# Shaping a minibinder against a CDI immunity protein

The target is a CDI immunity protein domain-containing protein from Gammaproteobacteria.

Target sequence: MKIEDLAFIASKSNNMERDITEYCEQYLCTPPECLNQLTLHVAENYHTGKYSYEFSDEVVNLVFGHMTDDFILDHTVGNTLPEPAFSIYLAFDSGEYQRRSDADTVCPIKKYTDPEIALILEEYKGT

Starting minibinder sequence: MARKGRKVLREAKEQGFTITIEAARLIGRFFDNPEEAEEVAKELAKIVSPEFLELILRIAREQ

Co-folded model of the target and the binder:
Amino acid sequence: MKIEDLAFIASKSNNMERDITEYCEQYLCTPPECLNQLTLHVAENYHTGKYSYEFSDEVVNLVFGHMTDDFILDHTVGNTLPEPAFSIYLAFDSGEYQRRSDADTVCPIKKYTDPEIALILEEYKGT
Amino acid sequence: MARKGRKVLREAKEQGFTITIEAARLIGRFFDNPEEAEEVAKELAKIVSPEFLELILRIAREQ
Repeated sequence: MKIEDLAFIASKSNNMERDITEYCEQYLCTPPECLNQLTLHVAENYHTGKYSYEFSDEVVNLVFGHMTDDFILDHTVGNTLPEPAFSIYLAFDSGEYQRRSDADTVCPIKKYTDPEIALILEEYKGT
Repeated sequence: MARKGRKVLREAKEQGFTITIEAARLIGRFFDNPEEAEEVAKELAKIVSPEFLELILRIAREQ
């Protein structure tokens, strides 16, 4: 199973615990590391235009739903939400709604999601 | 999680608070289940700083 396959499963499913576990067994990584790899993959492909906002947001929303699950918790340092997965989730979440302080013509995805994704990817460049 | 709960997580991260998984669960319950909010706030007070709890309550009172 490749990371692209995991992203596709996440976009069509409401639970990916089994798929995360299988990925981790295949690549000898922890569940938090899997979520970080998956969300970075999504952010990179969103940034280049390969993935739509809608696809990317669906994936990271499901990932966020798992970040507080027991099977993730057992592998976290200090019992904290995995990074950059959490930051990437928040970046996409910020594009989901229009702010009352913004004009009706403002695109929240362009104003909030895109700059934040670019910053996160710059921070994780070379990893 | 309700929008206010997601706003708390965003602002807490921006302000440099550590967000534990247990705190994230309780924040979700606080905003998703208003009838439980008083009890959940007591549990939050046990595991988040007073400053973090103040942020949660401030966002809860918005509008």

Every structure and binding effect described here is inferred by computation, not observed in an experiment.

## Binder helices 1 and 2

The first design pairs R3L in the binder's helix 1 with A24R in helix 2, and predicted affinity increases over the starting sequence. L3 rests against the target's Y97, as the arginine did. At position 24, alanine reached only the target's L81, whereas arginine also lies along F64 and T68, probably using its long hydrocarbon stem to cover them. The binder's I21 loses its contact with T68. This design alone cannot divide the credit between the substitutions, and both carry forward in the running best.

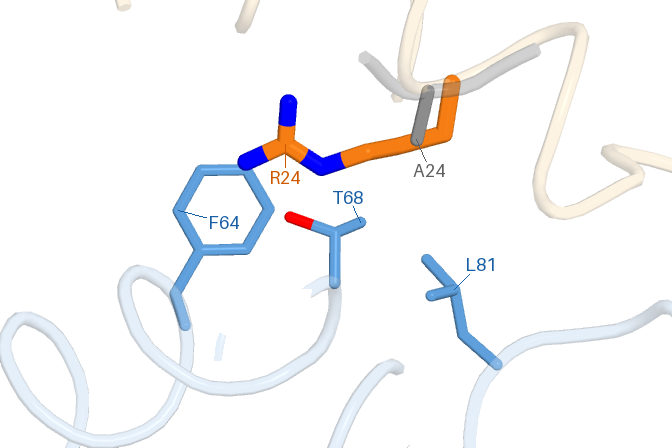
A24R beside target residues F64, T68 and L81, with the old side chain in gray, the new one in orange and the target's residues in blue. Only one of the repeated predictions is pictured each time, with dashes for its possible hydrogen bonds; the text counts only contacts that most of the models share.

Next comes R29L, farther along helix 2, which scores below the running best. Neither side chain keeps up a contact with the target, so the interface does not explain the drop. R29 stays.

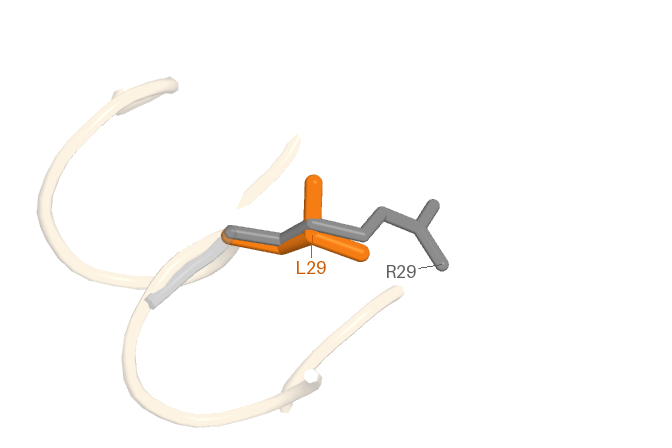
R29L, with no target residue near enough to be drawn.

With R10M in helix 1, predicted affinity decreases sharply. R10 forms a salt bridge with the target's D93, hydrogen-bonds to Y97 and leans on both S94 and Y97, though it also sits near the like-charged R99. Methionine cannot form that salt bridge, but the variant has no reliable modelled placement, so the cause of the loss is uncertain. The substitution is dropped.

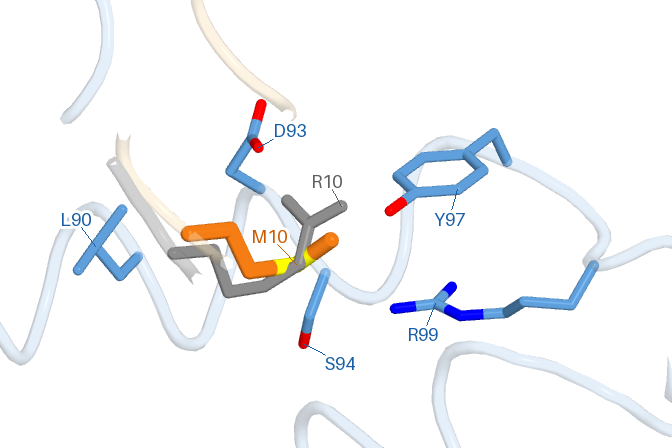
R10M with target residues L90, D93, S94, Y97 and R99.

E22P, early in helix 2, scores far below the running best. The glutamate has no lasting target contact, and the proline only grazes the target's N79, so contacts say little here. Proline restricts the backbone and might disturb the neighbouring binder residue I21, whose backbone hydrogen-bonds to that of N79. E22 is retained.

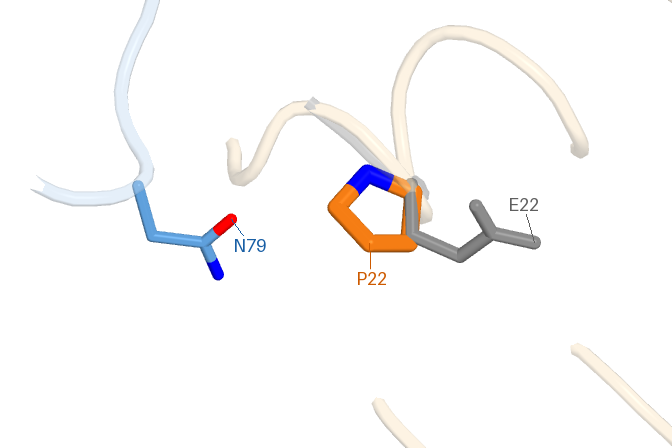
E22P next to the target's N79.

## The target surface around F64 and T68

Combining L3I with R24Y decreases predicted affinity. In the binder, I3 fails to hold the contact that leucine made with the target's Y97, while Y24 meets the same target residues as arginine did: F64, T68 and L81. Elsewhere, the binder's M1 leaves the target's F64, and the binder's R25 leaves T68. A rigid ring may crowd its neighbours, or isoleucine may fit poorly, but the two effects cannot be separated. Neither is kept.

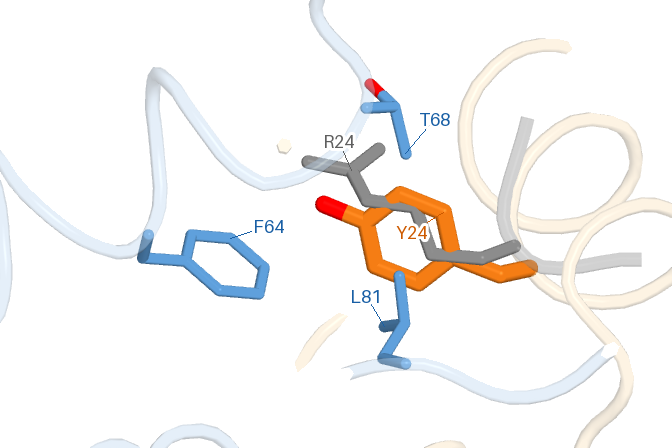
R24Y with target residues F64, T68 and L81.

L9E, in helix 1, brings a large decrease in predicted affinity. The leucine nestles against the target's F64 and F86, and with glutamate the complex can no longer be modelled with confidence. A carboxylate pressed against those rings would give up water without gaining a charged partner, a likely reason to keep L9.

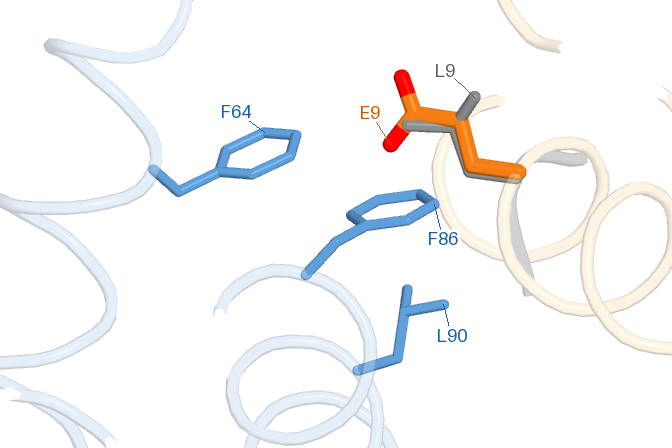
L9E near target residues F64, F86 and L90.

The design carrying R25M in helix 2 scores above the running best. Arginine lay against the target's T68 and hydrogen-bonded to its backbone, while methionine only brushes that residue. The binder's K13 also loses touch with the target's F86. These thinner contacts do not explain the gain, though removing a positive charge beside the binder's R24 could help. M25 joins the running best.

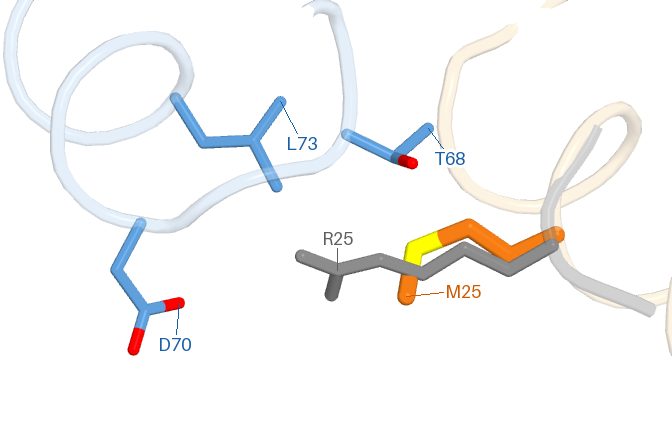
R25M with target residues T68, D70 and L73.

R24A restores the starting residue at that position, and predicted affinity decreases. Alanine keeps the target's L81 but cannot reach F64 or T68. The binder's K13, I19 and I21 pick up contacts with the target's F86, L81 and I72, respectively, while the binder's R10 stops leaning on Y97. Because this design changes position 24 alone, it supports a real contribution from arginine in the model, probably through its reach. R24 remains.

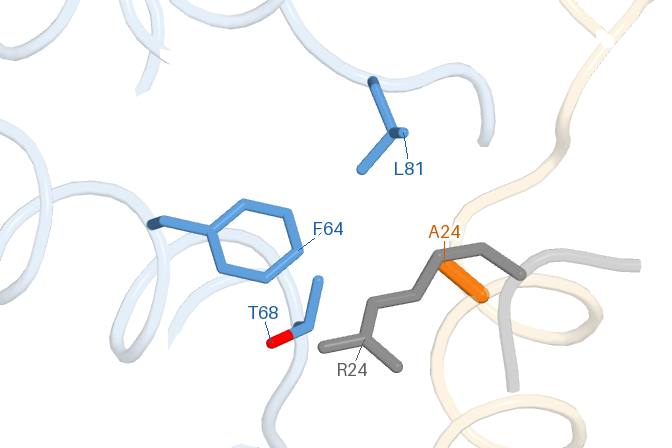
R24A with target residues F64, T68 and L81.

M25Q leaves predicted affinity essentially unchanged. Glutamine settles against the target's T68 more fully than methionine does, to no evident benefit. A polar and a nonpolar side chain do about equally well, which suggests that being uncharged matters more here than being hydrophobic. The running best keeps M25.

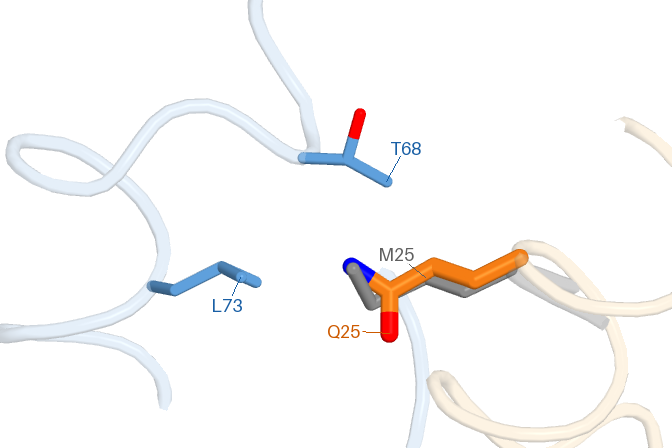
M25Q near target residues T68 and L73.

## The target stretch from E83 to L90

K13E, in helix 1, sends predicted affinity steeply down. The lysine forms a salt bridge with the target's E83, donates a hydrogen bond to S87 and lies along L90. The variant yields no trustworthy arrangement of the two proteins. Reversing the charge plausibly turns attraction to E83 into repulsion, and K13 stays.

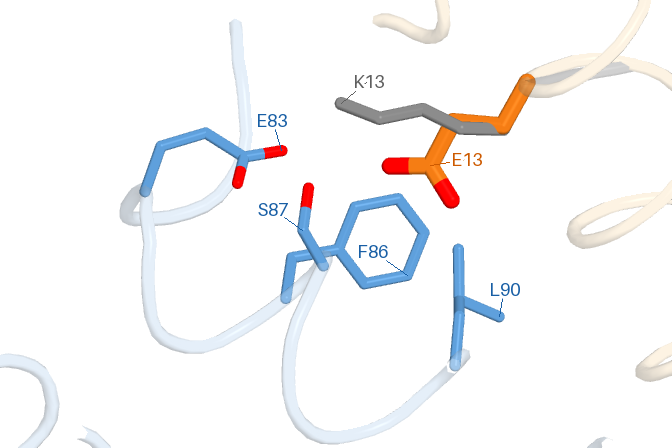
K13E laid onto the earlier design's pose, with target residues E83, F86, S87 and L90.

R6F and K13H together score far below the running best. The binder's R6 forms salt bridges with the target's D93 and E96, which phenylalanine cannot replace. Histidine is shorter than lysine and mostly neutral, making it a poor partner for the target's E83. The variant's position on the target is uncertain, and either substitution could be responsible. Both are discarded.

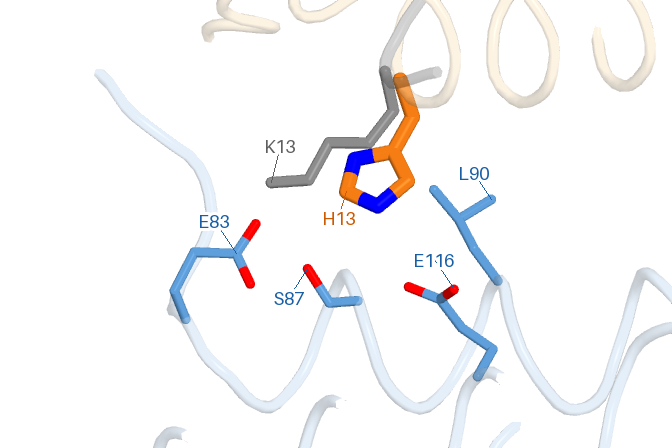
K13H with target residues E83, S87, L90 and E116.

For L9I, predicted affinity decreases by a wide margin. Isoleucine still meets the target's F86 but loses F64, and the binder's K13 loses its hydrogen bond to the target's S87. Isoleucine is as hydrophobic as leucine but branches closer to the backbone. Together with L9E, this suggests that the site needs both a nonpolar side chain and the right shape, so L9 is retained.

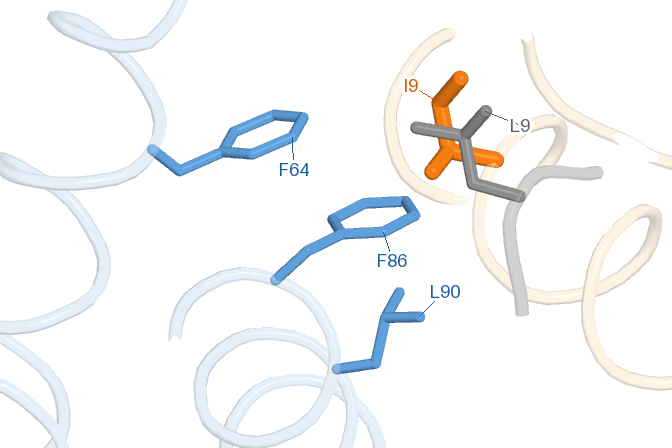
L9I near target residues F64, F86 and L90.

Another design couples K13E with M25F and scores far below the running best. It gives up lysine's links to the target's E83, S87 and L90, replaces methionine's light touch on T68, and has no dependable binding geometry. K13E alone already causes a large drop, so little can be learned about phenylalanine at position 25. Neither carries forward.

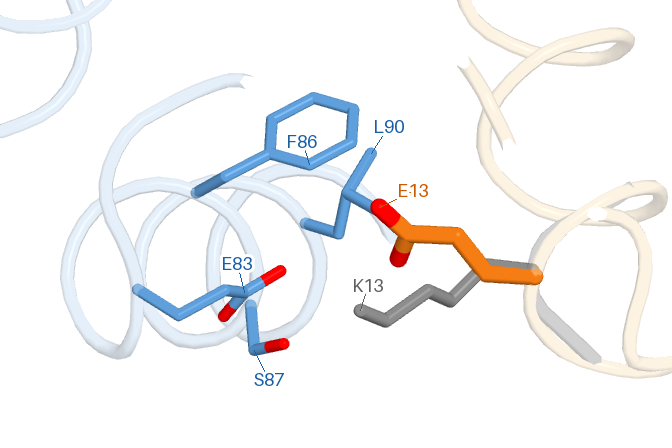
K13E laid onto the earlier design's pose, beside target residues E83, F86, S87 and L90.

## The target loops around N79 and Y97

I21A, in helix 2, produces a large decrease in predicted affinity. Isoleucine fits against the target's L73, N79, T80 and L81. Alanine preserves the backbone hydrogen bond to N79, but its side chain reaches only L73. Other contacts shift, including a new hydrogen bond from the binder's R24 to the backbone of the target's F64, without making up the loss. The bulk of I21 appears to be needed to fill this site, and it stays.

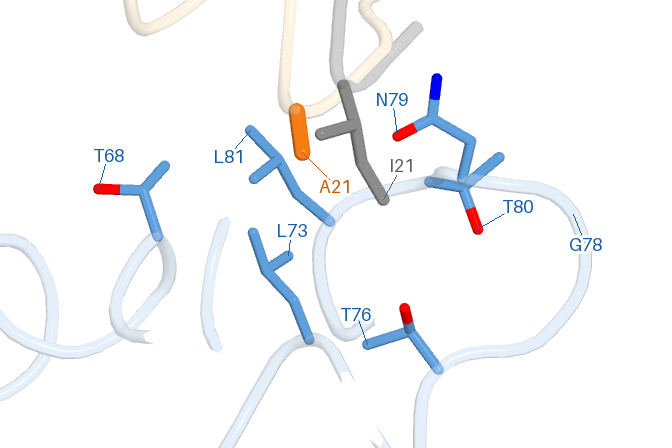
I21A among target residues T68, L73, T76, G78, N79, T80 and L81.

With R10A in helix 1, predicted affinity increases. Arginine's salt bridge with the target's D93 and its contacts with S94 and Y97 all disappear, and alanine merely skims L90. Those interactions are evidently dispensable in the model. Relief from repulsion by the target's R99 cannot be the whole story, since R10M also removed the charge and fared far worse in an earlier background. Small size or alanine's preference for helices may matter, but the contacts do not settle it. A10 enters the running best.

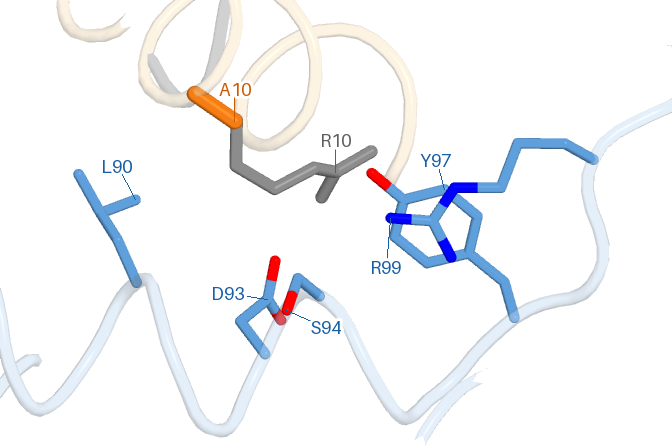
R10A with target residues L90, D93, S94, Y97 and R99.

R24A combined with Q63N scores below the running best. At the binder's C terminus, both glutamine and asparagine make only glancing contact with the target's R100. A24 again keeps the target's L81 and gives up F64 and T68, while the binder's I19, T20 and I21 gain contacts nearby. The result matches R24A alone and leaves the effect of Q63N unknown. Both are set aside.

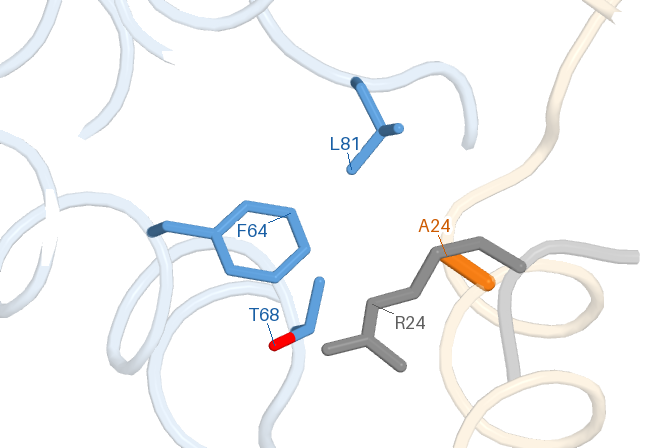
R24A beside target residues F64, T68 and L81.

K7I, in helix 1, decreases predicted affinity greatly. The lysine lies against the target's Y97, and with isoleucine the model finds no convincing fit for the binder. A long, flexible, positive side chain may suit the aromatic ring better than a short, branched one, though one variant cannot show which property counts. K7 remains.

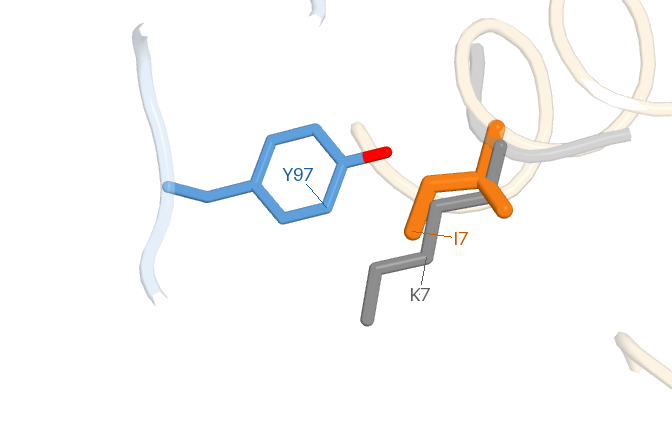
K7I next to the target's Y97.

Under R24T, predicted affinity decreases. Like alanine, threonine touches the target's L81 but falls short of F64 and T68, again suggesting that reach matters. Tyrosine had that reach and still scored lower, but it came paired with L3I, so it neither confirms nor rules out the idea. R24 is kept.

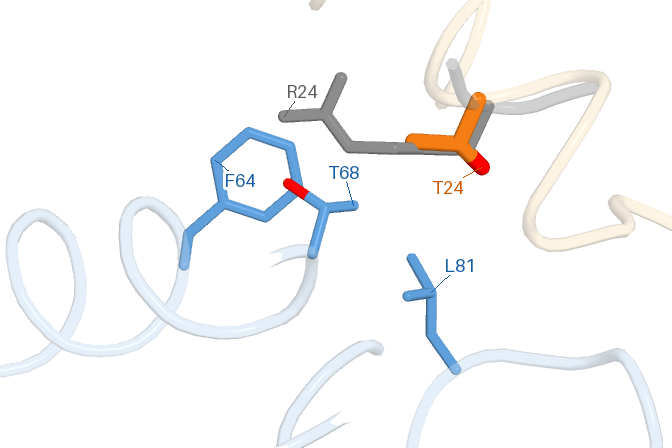
R24T with target residues F64, T68 and L81.

The pair K13F and I21L scores far below the running best, with no credible model of the complex. Phenylalanine cannot reproduce lysine's salt bridge to the target's E83 or its hydrogen bond to S87. Leucine changes the shape of the side chain that fits against the target's L73, N79, T80 and L81. The drop is in line with the other changes at position 13, but I21L is never tested alone, so the blame cannot be assigned. Neither is adopted.

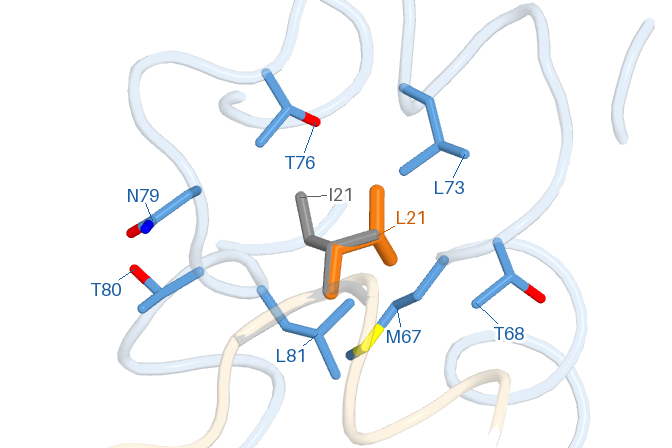
I21L laid onto the earlier design's pose, with target residues M67, T68, L73, T76, N79, T80 and L81.

## The whole interface

The best design overall carries R3L, R10A, A24R and R25M. It scores far above the starting minibinder, and its interface is predicted with confidence.

Final sequence: MALKGRKVLAEAKEQGFTITIEARMLIGRFFDNPEEAEEVAKELAKIVSPEFLELILRIAREQ

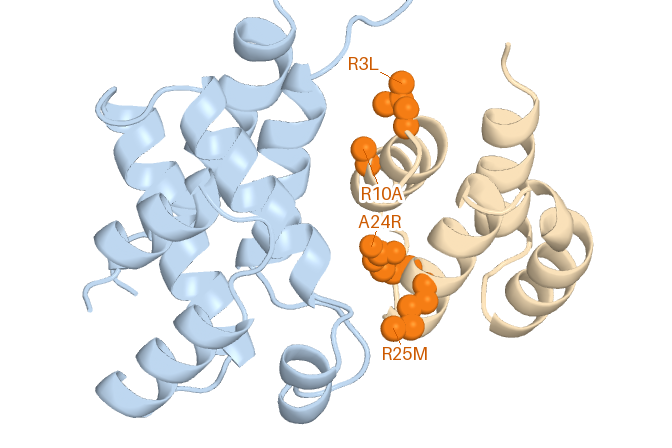
The whole final complex, with the target in pale blue, the binder in pale orange and the side chains that differ from the start as orange spheres.

The predictions favor closely fitted hydrophobic side chains at the heart of the interface: leucine at binder position 9 against the target's F64 and F86, and isoleucine at position 21 against the target's L73 and its loop from N79 to L81. At binder position 24 they favor arginine, long enough to span the target's F64, T68 and L81. The binder's M1 and I19 also touch the target's F64 and F86, respectively, but are untested.

Positive side chains are favored in particular places. The binder's K13 pairs with the target's E83 and S87, and the binder's K7 lies against Y97. The binder's R6 bridges to the target's D93 and E96, and L3 meets Y97, although neither position is changed in isolation. Elsewhere the predictions prefer less charge, with alanine at binder position 10 and methionine or glutamine at 25.

The choices they disfavor in the binder are glutamate or isoleucine at 9, charge reversal at 13, alanine at 21, short side chains at 24, isoleucine at 7 and methionine at 10. Proline at 22 and leucine at 29 also lower predicted affinity, even though the residues they replace make no lasting contact with the target.